Designing a minibinder against bacterial signal peptidase I

Our starting design was a 65-residue minibinder that laid two helices against bacterial signal peptidase I, the enzyme that cuts signal peptides from exported proteins. Every structure and outcome here was predicted, and none rests on a binding measurement.

Target sequence: MRTALRDTGETIITAVVIFLVLQGTTQNFLIEGSSMVPTLVDEERMLVNRFVYIQSPISLFGNDRYLFGGPRRGDIVVFHPPTGSETDFVKRIIGVPGDWIDLDGESVYVNGVKTTYVDGSTARRHEDYPAQVPEGEYFVLGDNRRVSIDSRNWGFVQADELVGRTWIVWWPFTEFQLYS

Starting binder: HSEEGRKRRAKEFAAETAEPLAEIAEYLEEAIEEEGPGNKVLQTLLFIVKLFIFHNKFIVFLLSQ

Here is the predicted structure of the unmutated complex.
């Protein structure tokens, strides 16, 4: 004979474990602005996985201390911007260390491969490109390429300024989505 | 920055999540009424949401000391 106490106890324990894991591994952010439209829309609330980019404090070489592989091309990341703003930014990693980034007035190229078509917003290219992404740095763009102010404007993002990777949009519920 | 800045951010975070969490809890309670109390998934989700609601209220209380 099963008892309601056992079933209730399993539910409570499960919920507490899930809650503690979320509290320890994620951070909630409110989306402000349009730089990631249509992927992230103003007023959405998301959880950012802070655990995936954890670095070991112990390293005899100090190069790649990521326990779980580090930031990947295509990750949507939250970071402290190099502009000195107190507000964290959210952008997509387009270039990782070693990648060659080239920009023209219509497209962004990574290692010679067109990543997107940009309609008119980047007509003037700096002599700084093409450029190779340095070790410990990332090239990021907003998904709303015409609107976003991103690495095209202020350069690469330092790895140690990354807060984490976007995981879930949980509110409004009609916009619920998981990100890889 | 300052301790006041950190406290302000924590209160803003709690305020940003309070209304959505309450709406989700109401939705889950209505769903449990419809299906009955035996749905472990709905009960687990509701308890998780209640833990977040409690946590937010507790943090606001502590920061108000």
């Amino acid at each position: 004979m099963r008892t309601a106490l056992r079933d209730t106890g399993e539910t409570i324990i499960t919920a507490v474990v899930i809650f503690l894991v979320l509290q320890g591994t994620t951070q909630n952010f409110l989306i402000e602005g349009s730089s990631m439209v249509p992927t992230l829309v103003d007023e959405e609330r998301m959880l950012v996985n802070r655990f995936v980019y954890i670095q070991s404090p112990i390293s005899l070489f100090g190069n790649d201390r990521y326990l779980f592989g580090g930031p990947r091309r295509g990750d949507i990341v939250v970071f402290h911007p190099p502009t000195g703003s107190e507000t964290d930014f959210v952008k997509r990693i387009i270039g990782v260390p070693g990648d060659w980034i080239d920009l023209d007035g219509e497209s962004v190229y990574v290692n010679g491969v067109k990543t997107t078509y940009v309609d008119g917003s980047t007509a003037r290219r700096h002599e700084d490109y093409p450029a190779q992404v340095p070790e410990g740095e990332y090239f990021v763009l907003g998904d709303n390429r015409r609107v976003s102010i991103d690495s095209r404007n202020w350069g690469f993002v330092q790895a140690d300024e990354l807060v984490g990777r976007t995981w879930i949009v949980w509110w409004p519920f009609t916009e619920f989505q998981l990100y890889s | 920055h300052s301790e006041e800045g950190r406290k302000r951010r924590a209160k803003e975070f709690a305020a940003e999540t309070a209304e959505p969490l309450a709406e989700i809890a109401e939705y889950l309670e209505e769903a449990i009424e419809e299906e009955g109390p035996g749905n472990k998934v709905l009960q687990t989700l509701l308890f998780i949401v209640k833990l977040f609601i409690f946590h937010n209220k507790f943090i606001v209380f502590l920061l108000s000391q």

The binder's first helix lay across the target's strand residues Asn28, Leu30, Arg45, Trp170 and Trp171. Its second ran along a largely hydrophobic target helix, from Asp7 to Gln23. Each round edited the running best, initially this design, and was compared with it.

Round 1. The edit was T17I, where the binder's Thr17 rested on target Trp170. In the predictions, it appeared to compromise binding, and was dropped. Isoleucine still touched Trp170, while binder Glu16 gained a salt bridge to target Arg45 and binder Pro20 lost contact with that arginine. Perhaps this spot suited a small, polar side chain.

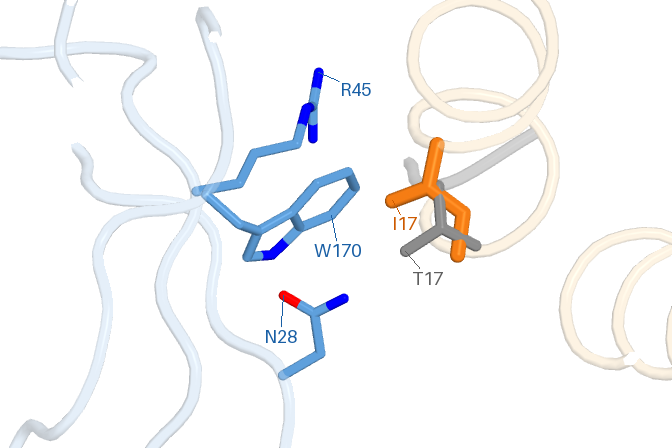
T17I beside target Asn28, Arg45 and Trp170, with the old side chain gray, the new one orange and target residues blue. Throughout, dashed lines are the polar contacts of just the one model drawn; the discussion ignores those that don't recur across predictions.

Round 2. I48M and L51K came together. Binder Ile48 had touched target Ala15 and Ile18, and binder Leu51 had touched target Ala15, Val16 and Phe19. When the pair was modeled, the complex was greatly destabilized, so we kept neither. No reliable pose emerged. A charged lysine on this greasy surface was a plausible culprit, though methionine may have shared the blame.

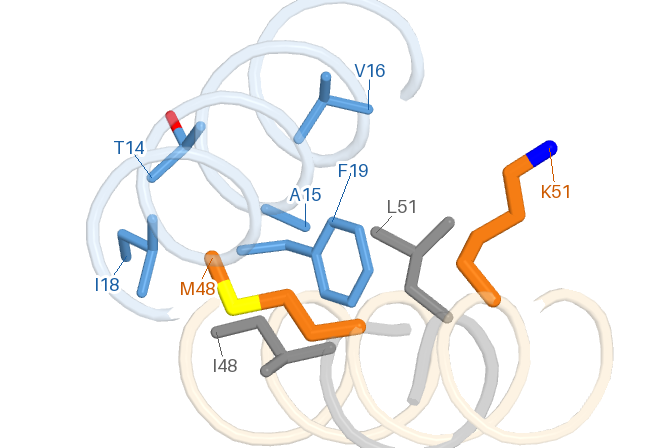
I48M and L51K, laid onto the earlier pose, with target Ala15, Val16, Ile18 and Phe19.

Round 3. I48D replaced only the isoleucine lying against target Ala15 and Ile18. As modeled, it appeared to impair binding severely, and was discarded. The binder could not be placed with confidence, probably because burying a carboxylate against hydrocarbon strips away its water and offers nothing in return.

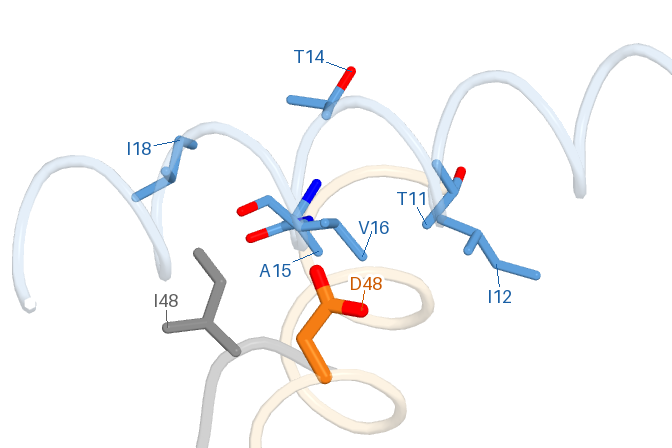
I48D, laid onto the earlier pose, near target Thr14, Ala15 and Ile18.

Round 4. E16M was paired with K40Y. Binder Glu16 had touched target Leu30 and made a backbone hydrogen bond with target Arg45, while binder Lys40 formed salt bridges with target Asp7 and Glu10. The pair seemed to leave predicted affinity about where it was, so the running best stood. Methionine added contact with target Asn28 and Phe29, and tyrosine met target Thr11 and hydrogen-bonded to Thr14. The new contacts may simply have offset the lost salt bridges.

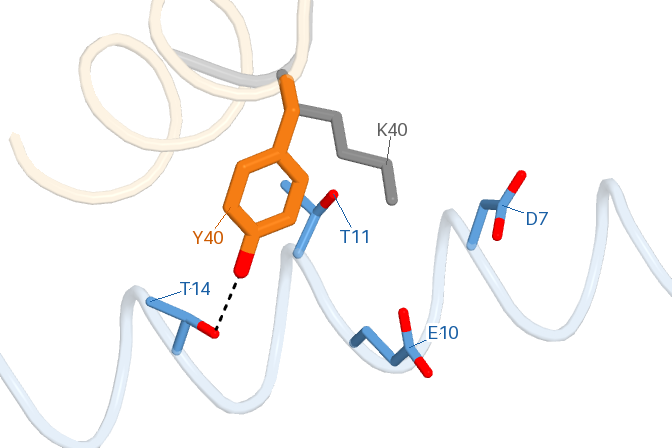
K40Y with target Asp7, Glu10, Thr11 and Thr14.

Round 5. E16Q removed the charge from that same glutamate beside target Leu30 and Arg45. By prediction, it appeared to boost binding, and became the running best. Glutamine kept the backbone hydrogen bond but left Leu30. Elsewhere, binder Tyr27 reached target Phe173, and binder His55 lost its hydrogen bond to target Gln23. These changes offered no clear explanation.

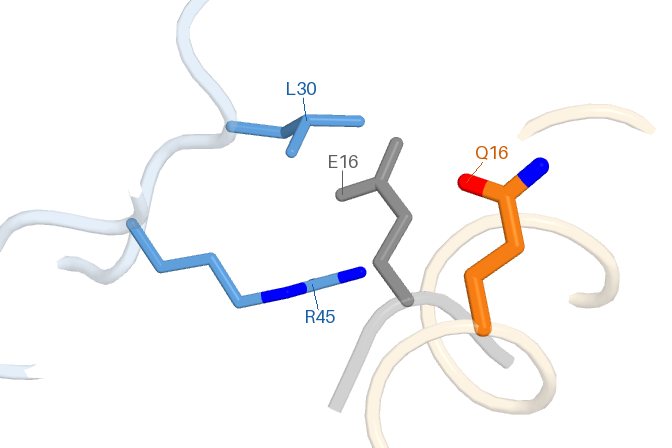
E16Q with target Leu30 and Arg45.

Round 6. L51F enlarged the binder leucine facing target Ala15, Val16 and Phe19. When it was modeled, the complex was strongly destabilized, and leucine stayed. The ring touched the same residues, but far away, binder Arg9 lost a salt bridge to target Glu86, and binder Phe13 lost target Phe29 and Leu30. The extra bulk may have changed how the whole binder sat.

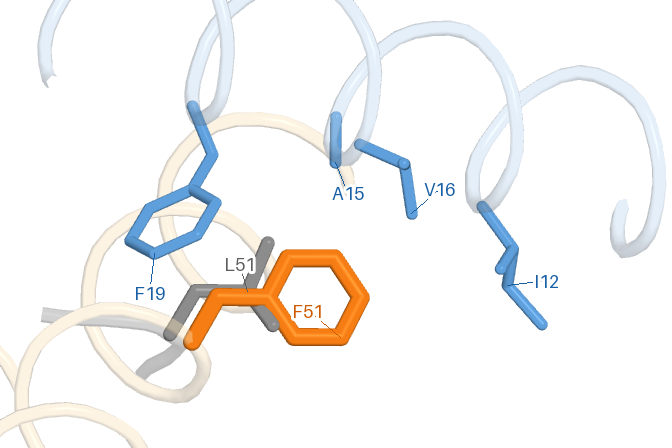
L51F with target Ala15, Val16 and Phe19.

Round 7. F47H changed the binder ring that lay on target Ile12 and Ala15. In the model, it appeared to impair binding, and was set aside. Histidine kept those neighbors and added a hydrogen bond to target Thr11, though the binder's Arg9 salt bridge again disappeared. A polar ring was probably a poorer match for this nonpolar patch.

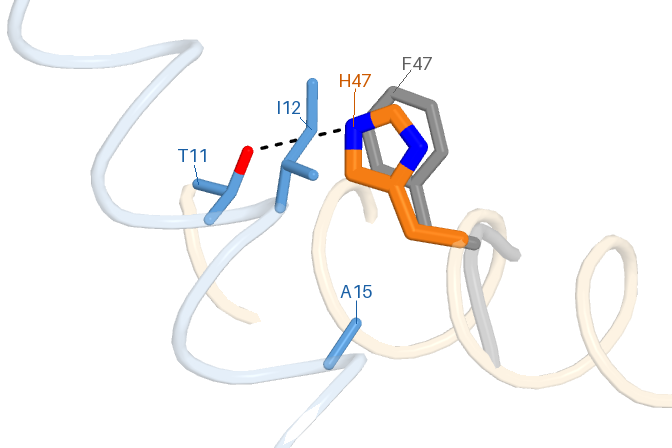
F47H with target Thr11, Ile12 and Ala15.

Round 8. I24L came with L51A. Binder Ile24 had rested on target Trp170 and Trp171, and binder Leu51 on target Ala15, Val16 and Phe19. Together they seemed to leave predicted affinity far lower, and neither was kept. Leu24 traded the tryptophans for target Phe173, while Ala51 reached only Phe19. Both helices had lost packing, so either edit could have been responsible.

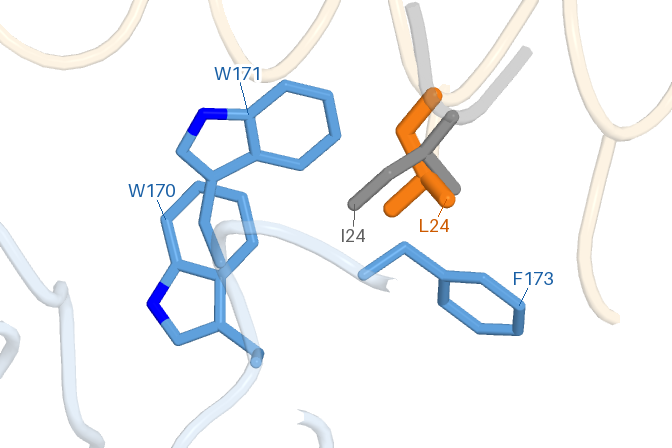
I24L with target Trp170, Trp171 and Phe173.

Round 9. E3R reversed a charge near the binder's N-terminus, where Glu3 had no lasting contact with the target. In the predictions, it appeared to be roughly neutral, and was not adopted. Arginine found no steady partner either, which probably explained the indifference.

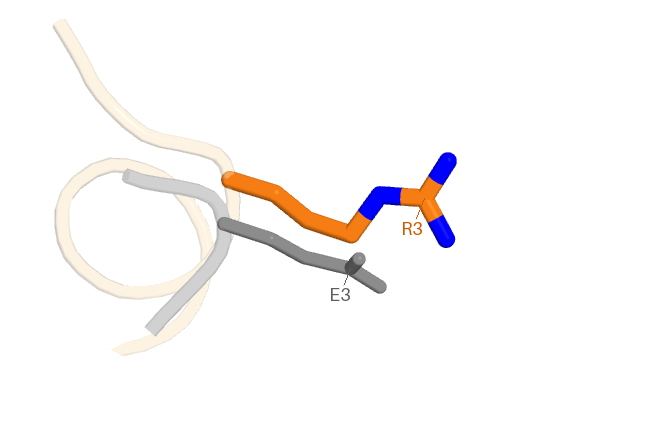
E3R, with no target residue close enough to draw.

Round 10. K40E was combined with I48L. Binder Lys40 had paired with target Asp7, and binder Ile48 had touched target Ala15 and Ile18. When these were modeled, the complex was badly destabilized, and the running best stood. There was no dependable pose. Glutamate might have been repelled by Asp7, or leucine might have been the wrong shape, and we could not separate the two.

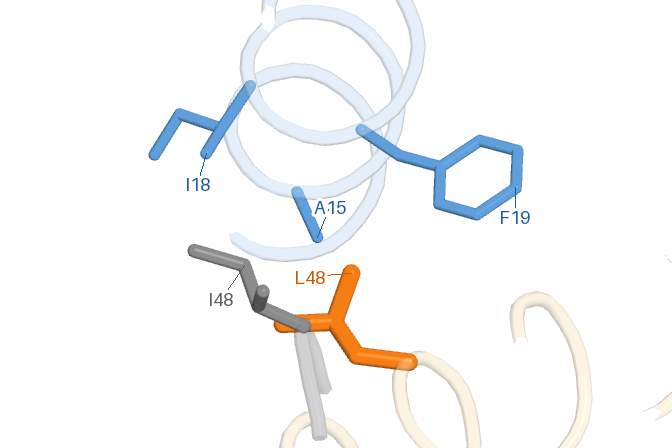
I48L with target Ala15, Ile18 and Phe19.

Round 11. The edits were Q16E, P20D, Q43L and H55Q. Binder Gln16 had a backbone hydrogen bond with target Arg45, and binder Pro20 sat against target Arg45, Trp170 and Trp171. Binder Gln43 only grazed target Thr11, and binder His55 touched target Phe19. As modeled, the set appeared to enhance binding, and became the running best. Glu16 and Asp20 both formed salt bridges to Arg45, and Asp20 hydrogen-bonded to Trp171 while staying against both tryptophans. Gln55 kept Phe19 and hydrogen-bonded to target Gln23, whereas Leu43 remained peripheral. Better polar pairing probably helped, but no single edit could take the credit.

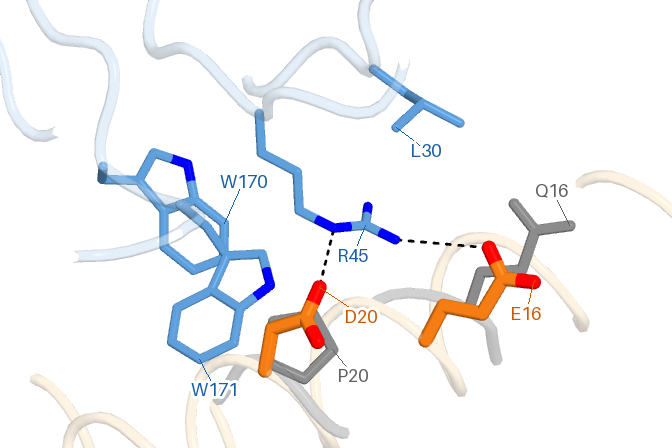
P20D and Q16E with target Leu30, Arg45, Trp170 and Trp171.

Round 12. T17A, L21V, T44V and L51F came together. Binder Thr17 now hydrogen-bonded to target Asn28 and Arg45 and, like binder Leu21, touched target Trp170. Binder Thr44 lay on target Thr14 and Ala15, and binder Leu51 on target Val16 and Phe19. The set seemed to leave predicted affinity much lower, and was dropped. No convincing pose was found. L51F had already done poorly alone, and losing Thr17's hydroxyl may have added to the cost.

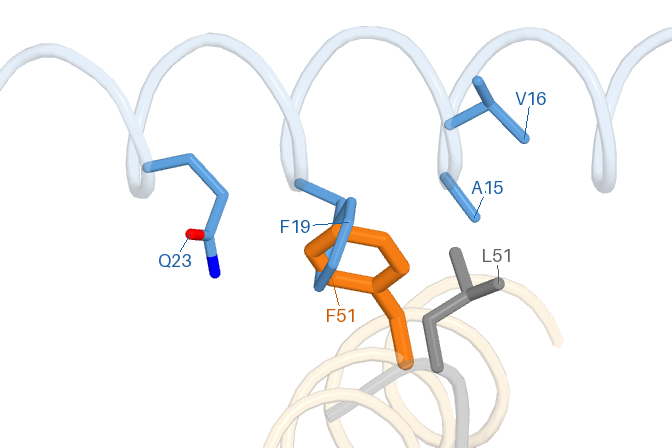
L51F, laid onto the earlier pose, with target Ala15, Val16, Phe19 and Gln23.

Round 13. F13A removed the binder ring spanning target Asn28, Phe29 and Leu30. By prediction, it appeared to compromise binding severely, and was discarded. Alanine scarcely reached Leu30, and the pose shifted, bringing binder Glu3 and Glu16 near target Glu86 and Glu43, respectively. The ring had probably anchored this end of the helix.

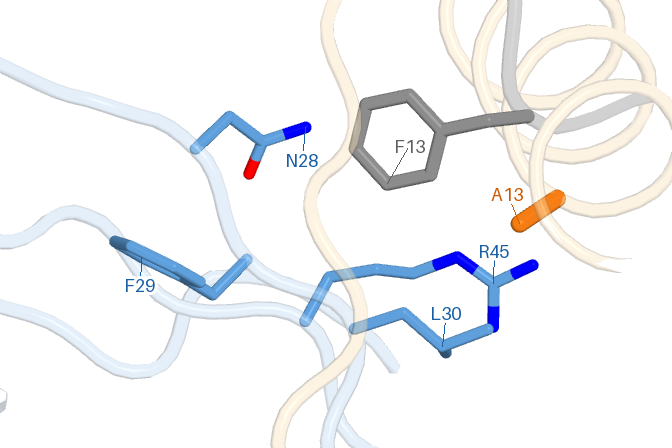
F13A with target Asn28, Phe29, Leu30 and Arg45.

Round 14. F13M put a flexible chain in place of that ring on target Asn28, Phe29 and Leu30. When it was modeled, the complex was destabilized, though less than with alanine, and phenylalanine stayed. Methionine held only Leu30, suggesting that a broad, flat side chain covered this surface better.

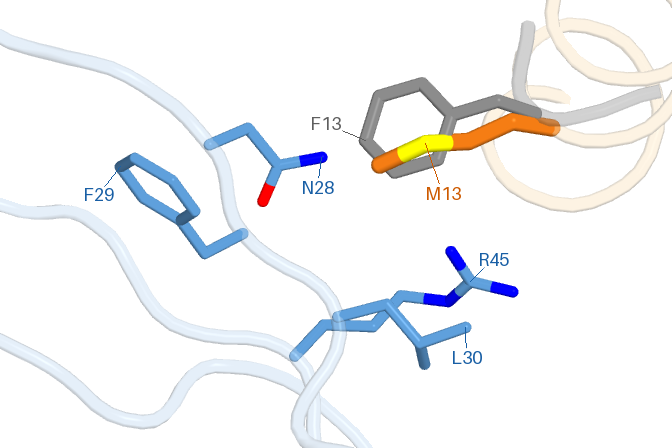
F13M with target Asn28, Phe29, Leu30 and Arg45.

Round 15. S2D and K7L changed binder Ser2 and Lys7, neither of which had a steady target contact. As modeled, the pair appeared to enhance binding, and became the running best. The pose shifted, and the binder's N-terminal segment lay along the target, pairing backbone to backbone. Leu7 nestled among target Phe29, Ile31, Met46, Val78, Phe89 and Val90, while Asp2 touched target Gly33 and made a backbone hydrogen bond with Ser34. Binder Glu16 and Thr17 lost their polar links to target Arg45. A hydrophobic pocket would suit leucine better than lysine, but the edits were never tried separately.

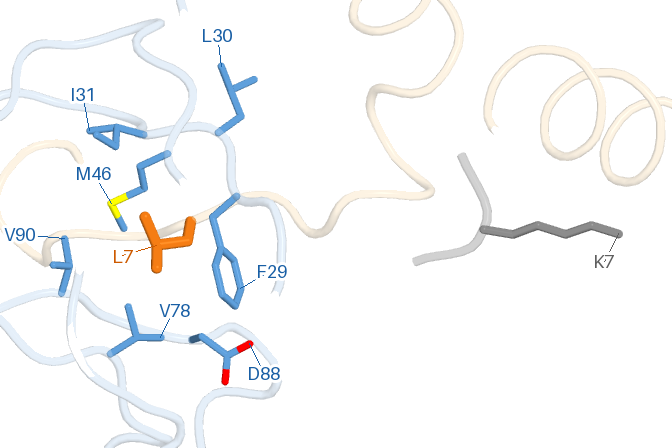
K7L, with the old binder laid onto the new pose, among target Phe29, Ile31, Met46, Val78 and Val90.

That design was the overall best, with a confidently modeled interface and predicted binding far better than the start's. It carried S2D, K7L, P20D, Q43L and H55Q, with position 16 back at glutamate.

Final binder: HDEEGRLRRAKEFAAETAEDLAEIAEYLEEAIEEEGPGNKVLLTLLFIVKLFIFQNKFIVFLLSQ

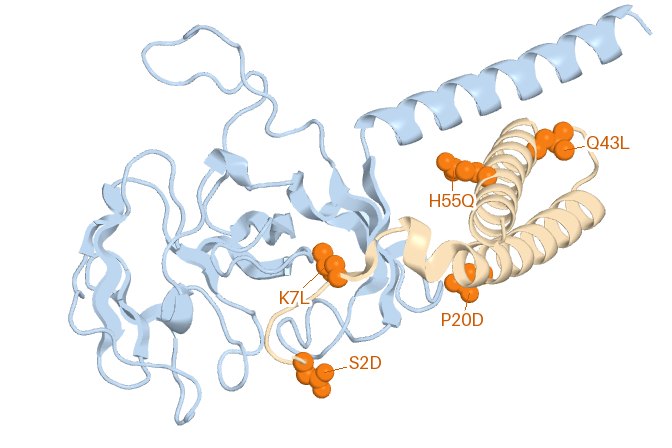
The whole final complex, target pale blue and binder pale orange, with side chains that differ from the start as orange spheres.

So what did this target want? The predictions favored an extended N-terminal segment hydrogen-bonded to the target's backbone, with binder Leu7 in the hydrophobic pocket and binder Arg8 and Arg9 paired with target Glu32 and Asp88. On the binder's first helix, they favored an aromatic ring at 13, threonine at 17, and Leu21 and Ile24 against the target's tryptophans. The best design also placed an acid at 20, beside target Arg45.

On the binder's second helix, they favored a closely fitted hydrophobic face of Phe47, Ile48 and Leu51, accompanied by the untested Phe52 and flanked by Lys40 and Gln55 near target Asp7 and Gln23. They argued against charged or polar groups within that face, against resizing Leu51, and against giving up the ring of Phe13.